The target is the phage terminase Nu1 subunit, a DNA packaging protein, from Xanthobacter.

Target sequence: MTETLFTNELTADQLAAFLGVTPKTIRNHAERGVVVRSGRGKYLLAESIRNMLAEARKGSRTNDLHREQLALVREKRRAAELRNAEAEGRVIDLTEAEAVVDAIVATFRVGLDSLPAKTTRDVSLRKAIKAEADAILLAASRKFAALAGTHNNETMMETDNDE

Starting minibinder: MILIEDFNSIIAEFAEEFMEGLFGLVDFVPSYSDDPDDPENVVKAIFEMFKQAVDKLPDHRHPKYLKVEKRFKKRFKKISK

The two are predicted to dock like this:
């Protein structure tokens, strides 16, 4: 009983009923080699299912390629906008950008060096404030350097939007 | 070369992260000091440093900087009561 229901050799009608398609669809897939024939009017269930699953995986790969193509288009558009902005004087070079960051960090460091004495007489609190302030400045400098390196490679792309 | 607008956005993100770190210091003050003025003094000094540093930016009135300033003013009021 069970073996009759799960035989690997099916007619076009049986395979179509199992897959929820028409027998014409089964014959079309057989012409492409996706549905596997075992003889006159007989088709292999397990082999055909494996081939159909493989075809579905190729479609998922195509969606990944579309995502990459969109990223490239955005990159090229960004490059054109940068050239226009340069002509209009709306750009800053990375050397000038680094100098501005360094000036901001230096301003914070001068302020932070005086902070412990301006806020408390507690020596332990002064040390804690200075240690955390130094760590924060170091982390911020590392984050800016990483963003600047990313911008050198990705000035053609805008990736932060859900839009 | 980068757009000035993109540079200002990066610096605004940096300022937000930096100020969050500094306000974390305020949470430690009661663990080190019984002086009721120490938390307020730390917050005032931090906020003044933020304003002085932001004033050095090419476009310190950028909406992202103002948003960061507004968030920290709100937190400052909670501590200064």
């Amino acid at each position: 009983m069970t073996e009759t229901l799960f035989t690997n050799e099916l007619t076009a009608d049986q395979l179509a009923a199992f897959l929820g398609v028409t027998p014409k669809t089964i014959r079309n897939h057989a012409e492409r080699g996706v549905v596997v024939r075992s003889g006159r009017g007989k088709y292999l269930l397990a082999e055909s299912i494996r081939n159909m699953l493989a075809e579905a995986r190729k479609g998922s790969r195509t969606n990944d390629l579309h995502r990459e193509q969109l990223a490239l288009v955005r990159e090229k558009r960004r490059a054109a906008e940068l050239r226009n902005a340069e002509a209009e004087g709306r750009v800053i070079d990375l050397t000038e950008a680094e100098a501005v960051v360094d000036a901001i960090v230096a301003t914070f460091r001068v302020g932070l060096d005086s902070l412990p004495a301006k806020t408390t007489r507690d020596v332990s609190l002064r040390k804690a404030i200075k240690a955390e302030a130094d760590a924060i400045l170091l982390a911020a400098s590392r984050k800016f350097a990483a963003l600047a390196g990313t911008h050198n490679n990705e000035t053609m792309m805008e990736t932060d939007n859900d839009e | 070369m980068i757009l000035i607008e993109d540079f200002n956005s990066i610096i605004a993100e940096f300022a937000e992260e930096f100020m969050e770190g500094l306000f974390g210091l305020v949470d430690f003050v009661p663990s080190y000091s019984d002086d009721p003025d120490d938390p307020e003094n730390v917050v005032k000094a931090i906020f003044e440093m933020f304003k002085q540093a932001v004033d050095k930016l090419p476009d310190h009135r950028h909406p992202k900087y103002l948003k960061v300033e507004k968030r920290f003013k709100k937190r400052f009021k909670k501590i200064s009561k």

Nothing here is measured: all structures and binding effects are computational predictions.

Round 1 makes I2M, L25R, V29Y and V42L, and modelled binding moves downward relative to the template, the best design so far. In the template, binder I2 pairs backbone to backbone with target I92, while L25, V29 and V42 rest against the target's I129 and E132, L125, and T119 respectively. The variant cannot be placed reliably, so its contacts are unknown and no single change can be blamed.

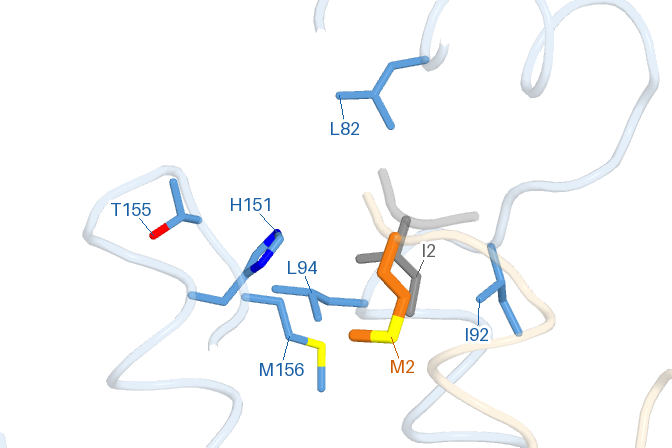
I2M near target I92 and L94, with the old side chain gray, the new one orange and target residues blue. The close-ups each come from a single predicted structure, whose polar contacts are dashed; only those that persist from model to model count as bonds in the text.

In round 2, I2N alone produces a predicted loss in binding, again without a trustworthy pose. Asparagine can make the same backbone hydrogen bond, so the likely cost lies in the side chain: a polar amide is a poor substitute for isoleucine against target I92.

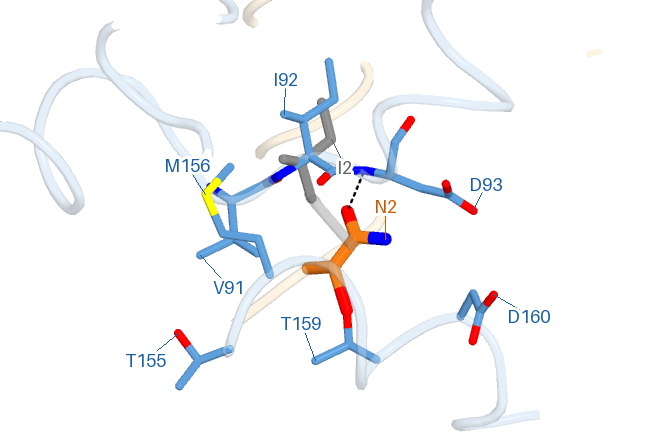
I2N beside target V91, I92 and D93.

For round 3, with F14A, L22M, V42N and L57I, the predicted direction is downward. The template's F14 lies against target F108 and A140, L22 against I136, V42 against T119 and L57 against I104. The variant finds no dependable placement. Cutting a phenyl ring back to a methyl could leave a hollow, but that change is not tested separately.

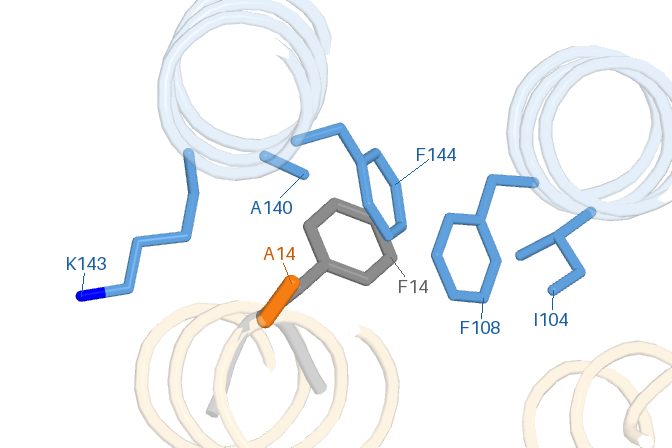
F14A among target F108, A140 and F144.

Introduce F18K, Y32F and K56F in round 4, and you get a decline in predicted binding. Binder Y32 normally meets target S124, L125 and A128, and K56 meets T107. My suspicion falls on F18K, which brings a charge to the target's greasy F108, I136 and L137, though with the pose unresolved this is only inference.

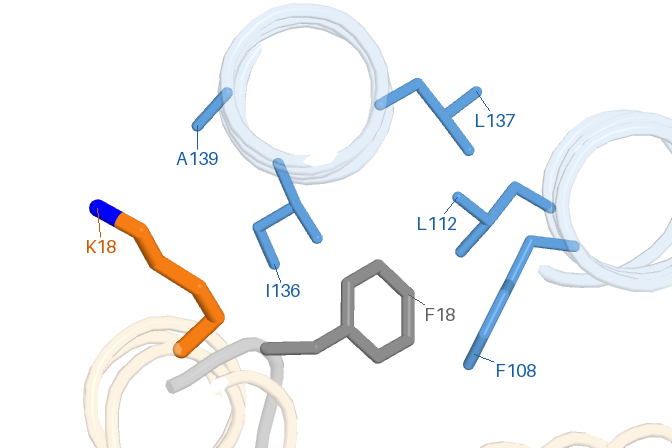
F18K facing target F108, I136 and L137.

Predicted affinity after round 5's D6S, E13S, E17D and L22E is reduced, and the complex is too uncertain to read. Binder D6 and E13 only graze the target to begin with. E17D, however, shortens the partner in a salt bridge to target K143, and L22E offers a carboxylate to target I136. Either could be costly.

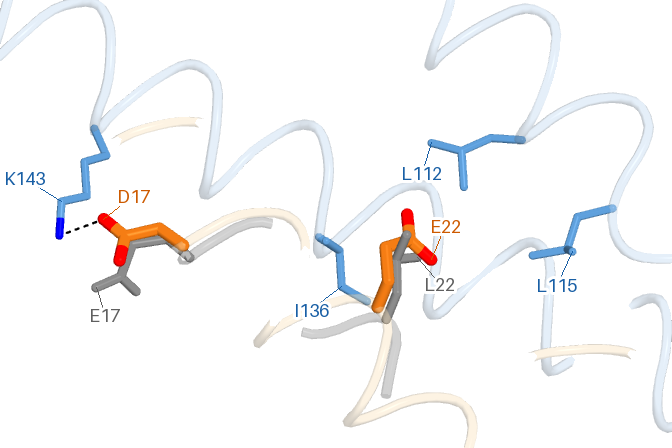
L22E and E17D with target L112, L115, I136 and K143.

Round 6 tries L25W, and per the model, binding moves downward. The leucine, on the binder's first helix, sits against I129 and E132 of a target helix. No reliable pose emerges; a rigid indole may simply be too large for that spot.

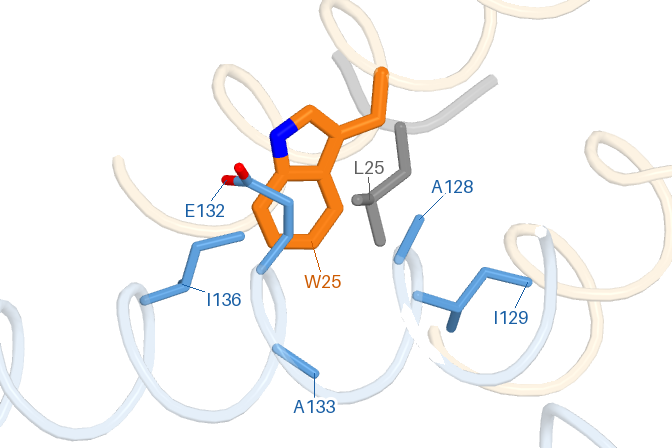
L25W, with the variant laid onto the earlier pose, near target I129, E132 and I136.

Introduced in round 7, I10F produces essentially no net change in predicted binding, and the template stays. The isoleucine touches target F144 and L147, whereas the ring touches only F144, which binder I11 no longer reaches. The extra bulk seems to rearrange the contacts without adding anything.

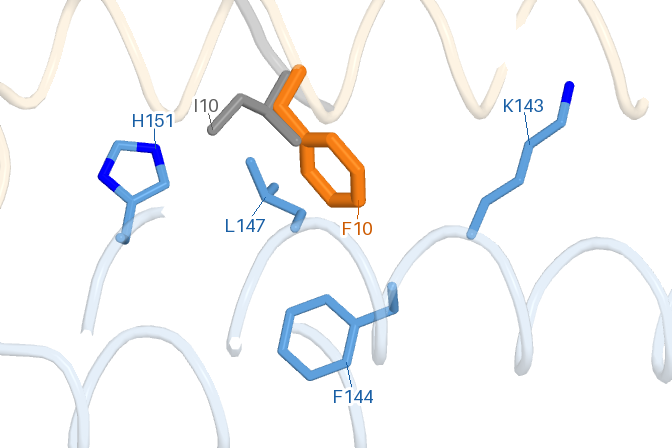
I10F near target F144 and L147.

With V42M in round 8, the computed direction of binding is upward, and this becomes the template. Valine, on the binder's second helix, reaches only target T119; methionine adds L115 and I129. A long, flexible, nonpolar chain plausibly fills space that valine leaves open. Nearby, binder L25 gains target I136, F28 gains A128 and A45 gains K118, while V29 lets go of L125 and Y32 of S124.

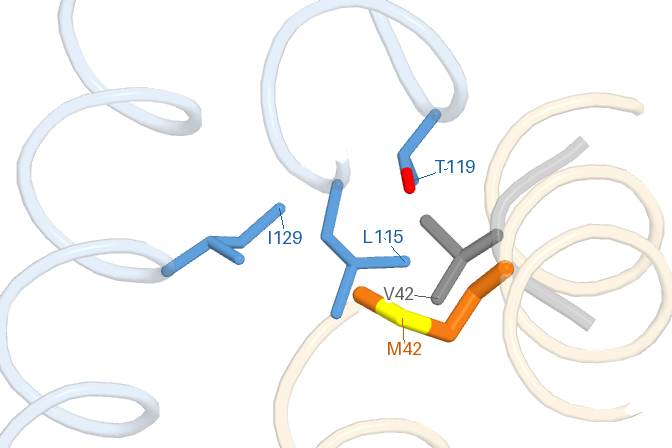
V42M among target L115, T119 and I129.

Make M49L in round 9 and you get no real shift in predicted binding, so it is not kept. Leucine retains methionine's contacts with target F108 and G111 but falls short of L112, which suggests that reaching L112 from here matters little.

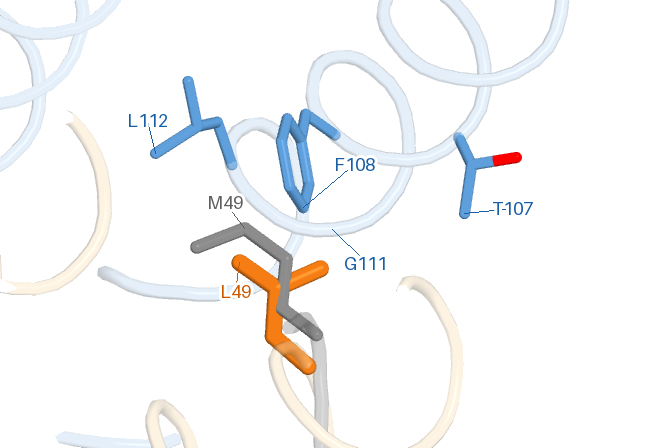
M49L beside target F108, G111 and L112.

After round 10's L25F, I46V and F50M, modelled affinity is reduced. Binder L25, by now against target E132, A133 and I136, trades them for I129 as phenylalanine. The slight contact at binder position 46 moves from target L115 to F108, and position 50 loses its faint hold on F108. As with tryptophan, a ring may fit poorly at 25, though the other changes could contribute.

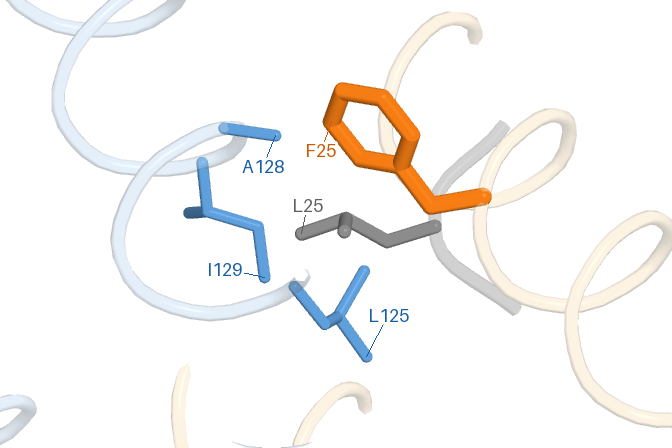
L25F, with the old binder laid onto the new pose, near target L125, A128 and I129.

Round 11 makes L57M; modelled binding moves upward, and the change is carried forward. From the loop after the binder's second helix, leucine only brushes target I104, while methionine settles against it, probably thanks to its longer reach. Binder L22 also picks up target L112 and A133.

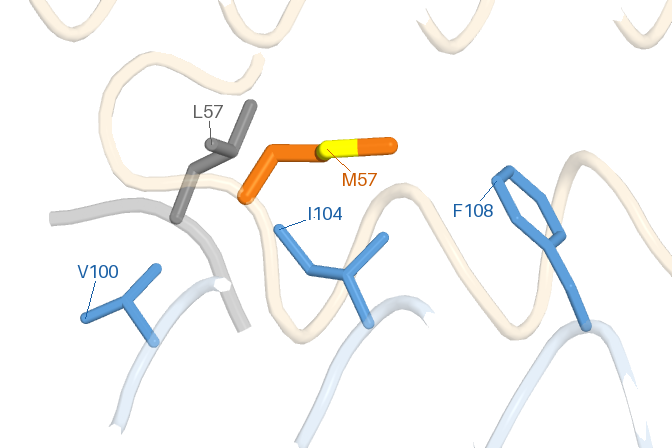
L57M near target V100, I104 and F108.

In round 12, F7Y, M19W, L22M and A45T produce a large predicted loss in binding, leaving no credible pose. The template's F7 nestles among target I92, A97, V100 and V101, an unpromising place for a hydroxyl. M19W adds bulk by target F108, A45T does so by K118, and L22M alters the residue touching L112, A133 and I136. Their effects cannot be separated.

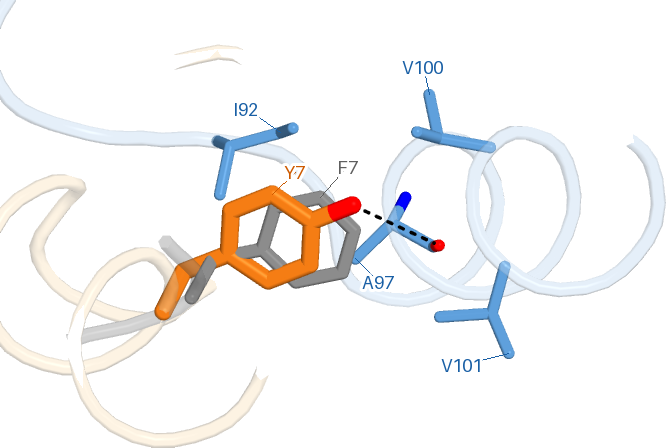
F7Y among target I92, A97, V100 and V101.

For A53I in round 13, the predicted direction is steeply downward. This alanine on the binder's second helix lies directly against target F108. The variant cannot be placed with confidence, and I infer that the helices approach too closely here to admit a larger, branched side chain.

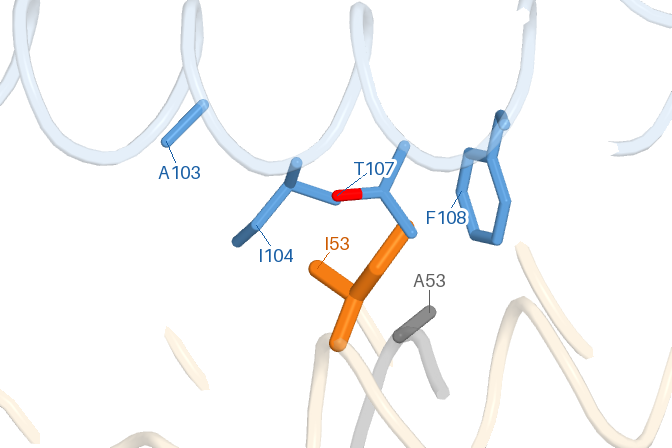
A53I, with the variant laid onto the earlier pose, near target T107 and F108.

Introduce M1S, I4K and D38E in round 14, and you get an improvement in predicted binding and a new template. Serine at the binder's N-terminus keeps target V91, gives up D93 and hydrogen bonds to E86. K4 preserves isoleucine's backbone bond to target R90 and its contacts with R90, V91 and I92, presumably using lysine's aliphatic stem. E38 retains the hydrogen bond to target T120 and extends to T119, which binder N41 releases. The credit belongs to the set.

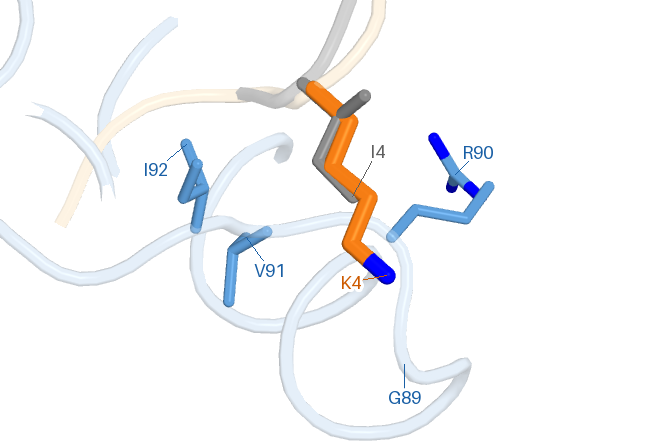
I4K alongside target G89, R90, V91 and I92.

Predicted affinity after round 15's L3P, D6Q, F14L and Y32Q is about unchanged, and none is adopted. Binder P3 loses target L82, and Q32 loses A128 and only skims L125. Q6 exchanges a salt bridge with target R78 for hydrogen bonds to H151 and E154. L14 keeps target A140 and F144 but sheds F108, L137 and S141. Elsewhere, binder I10 gains target L147, F18 gains A140 and L22 swaps A133 for F108, while I11 leaves F144 and the E17 salt bridge breaks. Gains and losses may cancel.

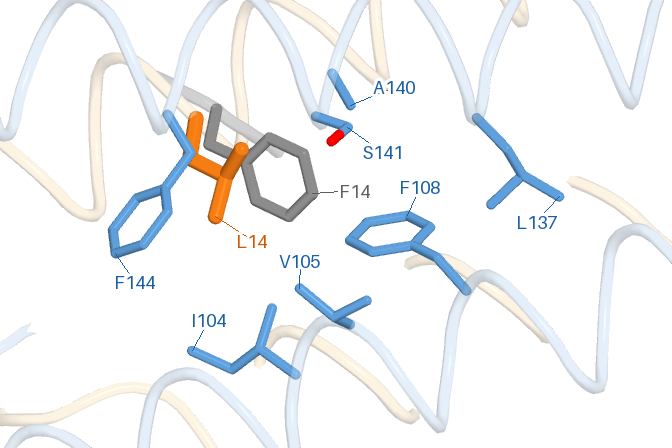
F14L near target F108, L137, A140 and F144.

Round 16 combines F14L, F18M, M49T and L66K, and modelled binding moves upward, making this the template. Binder L14 now lies against target K143 and F144. M18 keeps target F108 and L137, gives up L112 and I136, and takes over A140. T49, like leucine earlier, holds F108 and G111 without L112. K66, on the binder's third helix, stays off the target, as L66 does. Binder F7, I10 and I11 all gain target L147, although D6 and I10 leave H151 and I10 leaves F144. Slimmer side chains may let the first helix seat differently, but no change is isolated, and F14L in other company brought no gain.

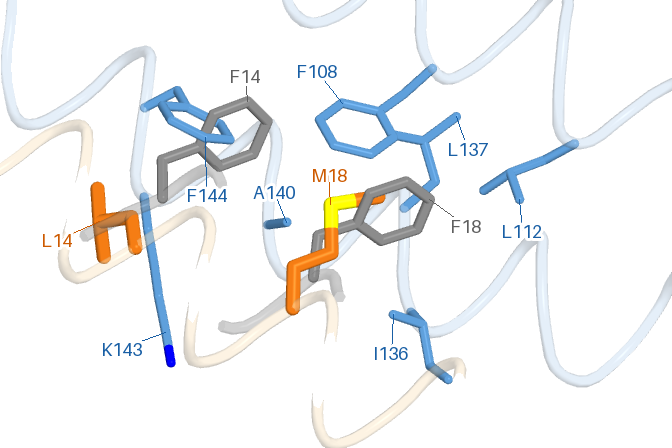
F18M and F14L with target F108, L137, A140, K143 and F144.

In round 17, I2V, V29M, K56W and P58M produce a large loss in predicted binding, and the pose shifts. Binder V2 keeps the backbone bond to target I92 and adds H151, and M29 exchanges a glancing contact with L125 for T119 and I129. But W56 and M58 abandon target A103 and V100, which lysine and proline touch. Along the first helix, binder I10, E13 and L14 gain contacts, while K4 loses target I92, F7 loses L147 and I11 loses F144. The new contacts evidently do not compensate.

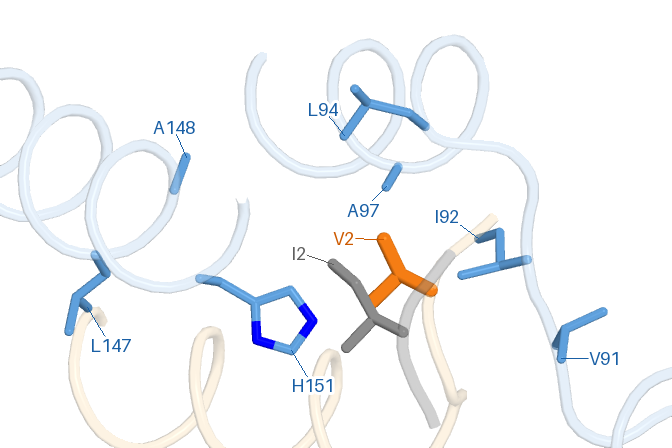
I2V near target V91, I92 and H151.

For H62K in round 18, the predicted direction is sharply downward. Neither side chain in this binder loop holds a steady contact with the target. Yet binder F7 loses target L147 and I11 loses I104 and F144, while I10 gains F144 and H151 and E13 gains L147. The contacts do not explain so large a drop; an effect on the binder's own fold is possible.

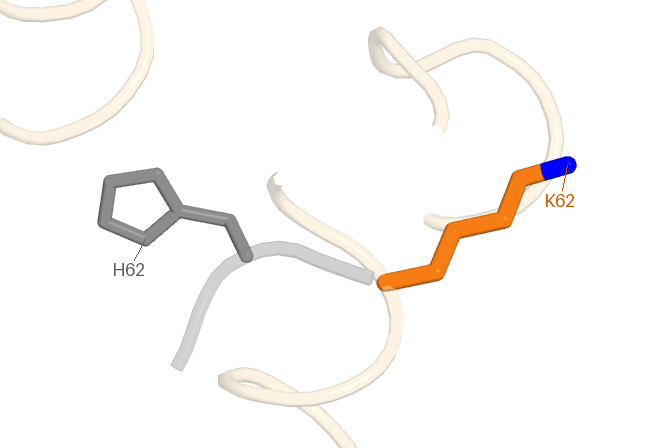
H62K, with the old binder laid onto the new pose and no target residue close enough to draw.

The best design overall comes from round 16 and carries M1S, I4K, F14L, F18M, D38E, V42M, M49T, L57M and L66K. It is predicted to bind far better than the start, with a confidently modelled interface.

Final sequence: SILKEDFNSIIAELAEEMMEGLFGLVDFVPSYSDDPDEPENMVKAIFETFKQAVDKMPDHRHPKYKKVEKRFKKRFKKISK

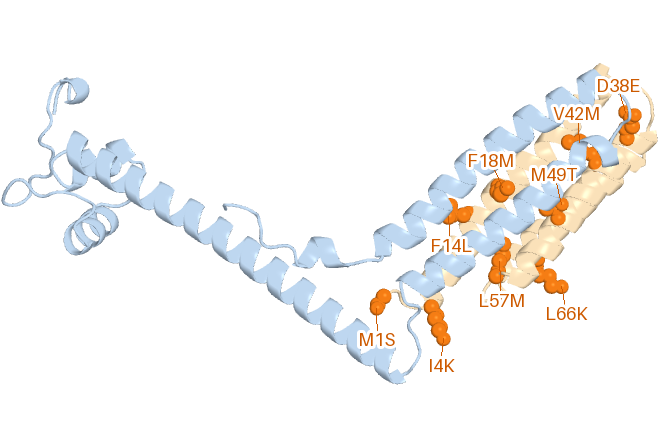
The final complex, target pale blue and binder pale orange, with side chains that differ from the start as orange spheres.

The predictions favor a long, mostly nonpolar face laid against the target's helices and secured at both ends. At one end, binder I2 and K4 pair backbones with target I92 and R90, and F7 sits among I92, A97, V100 and V101. At the other, binder E38 hydrogen bonds to target T120. Between them, the favored design covers target I104, F108, L112, I136, L137, F144 and L147 with medium-sized hydrophobic side chains at binder positions 10, 11, 14, 18, 19, 22 and 25, and offers E17 to target K143.

The clearest predicted gains come from methionine at binder 42, reaching target L115 and I129, and at 57, reaching I104. Binder 49 tolerates shorter side chains, while 53 is best kept small against target F108. The predictions argue against asparagine at binder 2, tryptophan at 25, isoleucine at 53 and lysine at 62, even though that position lies off the interface. More tentatively, since these come only in combinations, they discourage charges at 18 and 22, a hydroxyl at 7, and replacing K56 and P58.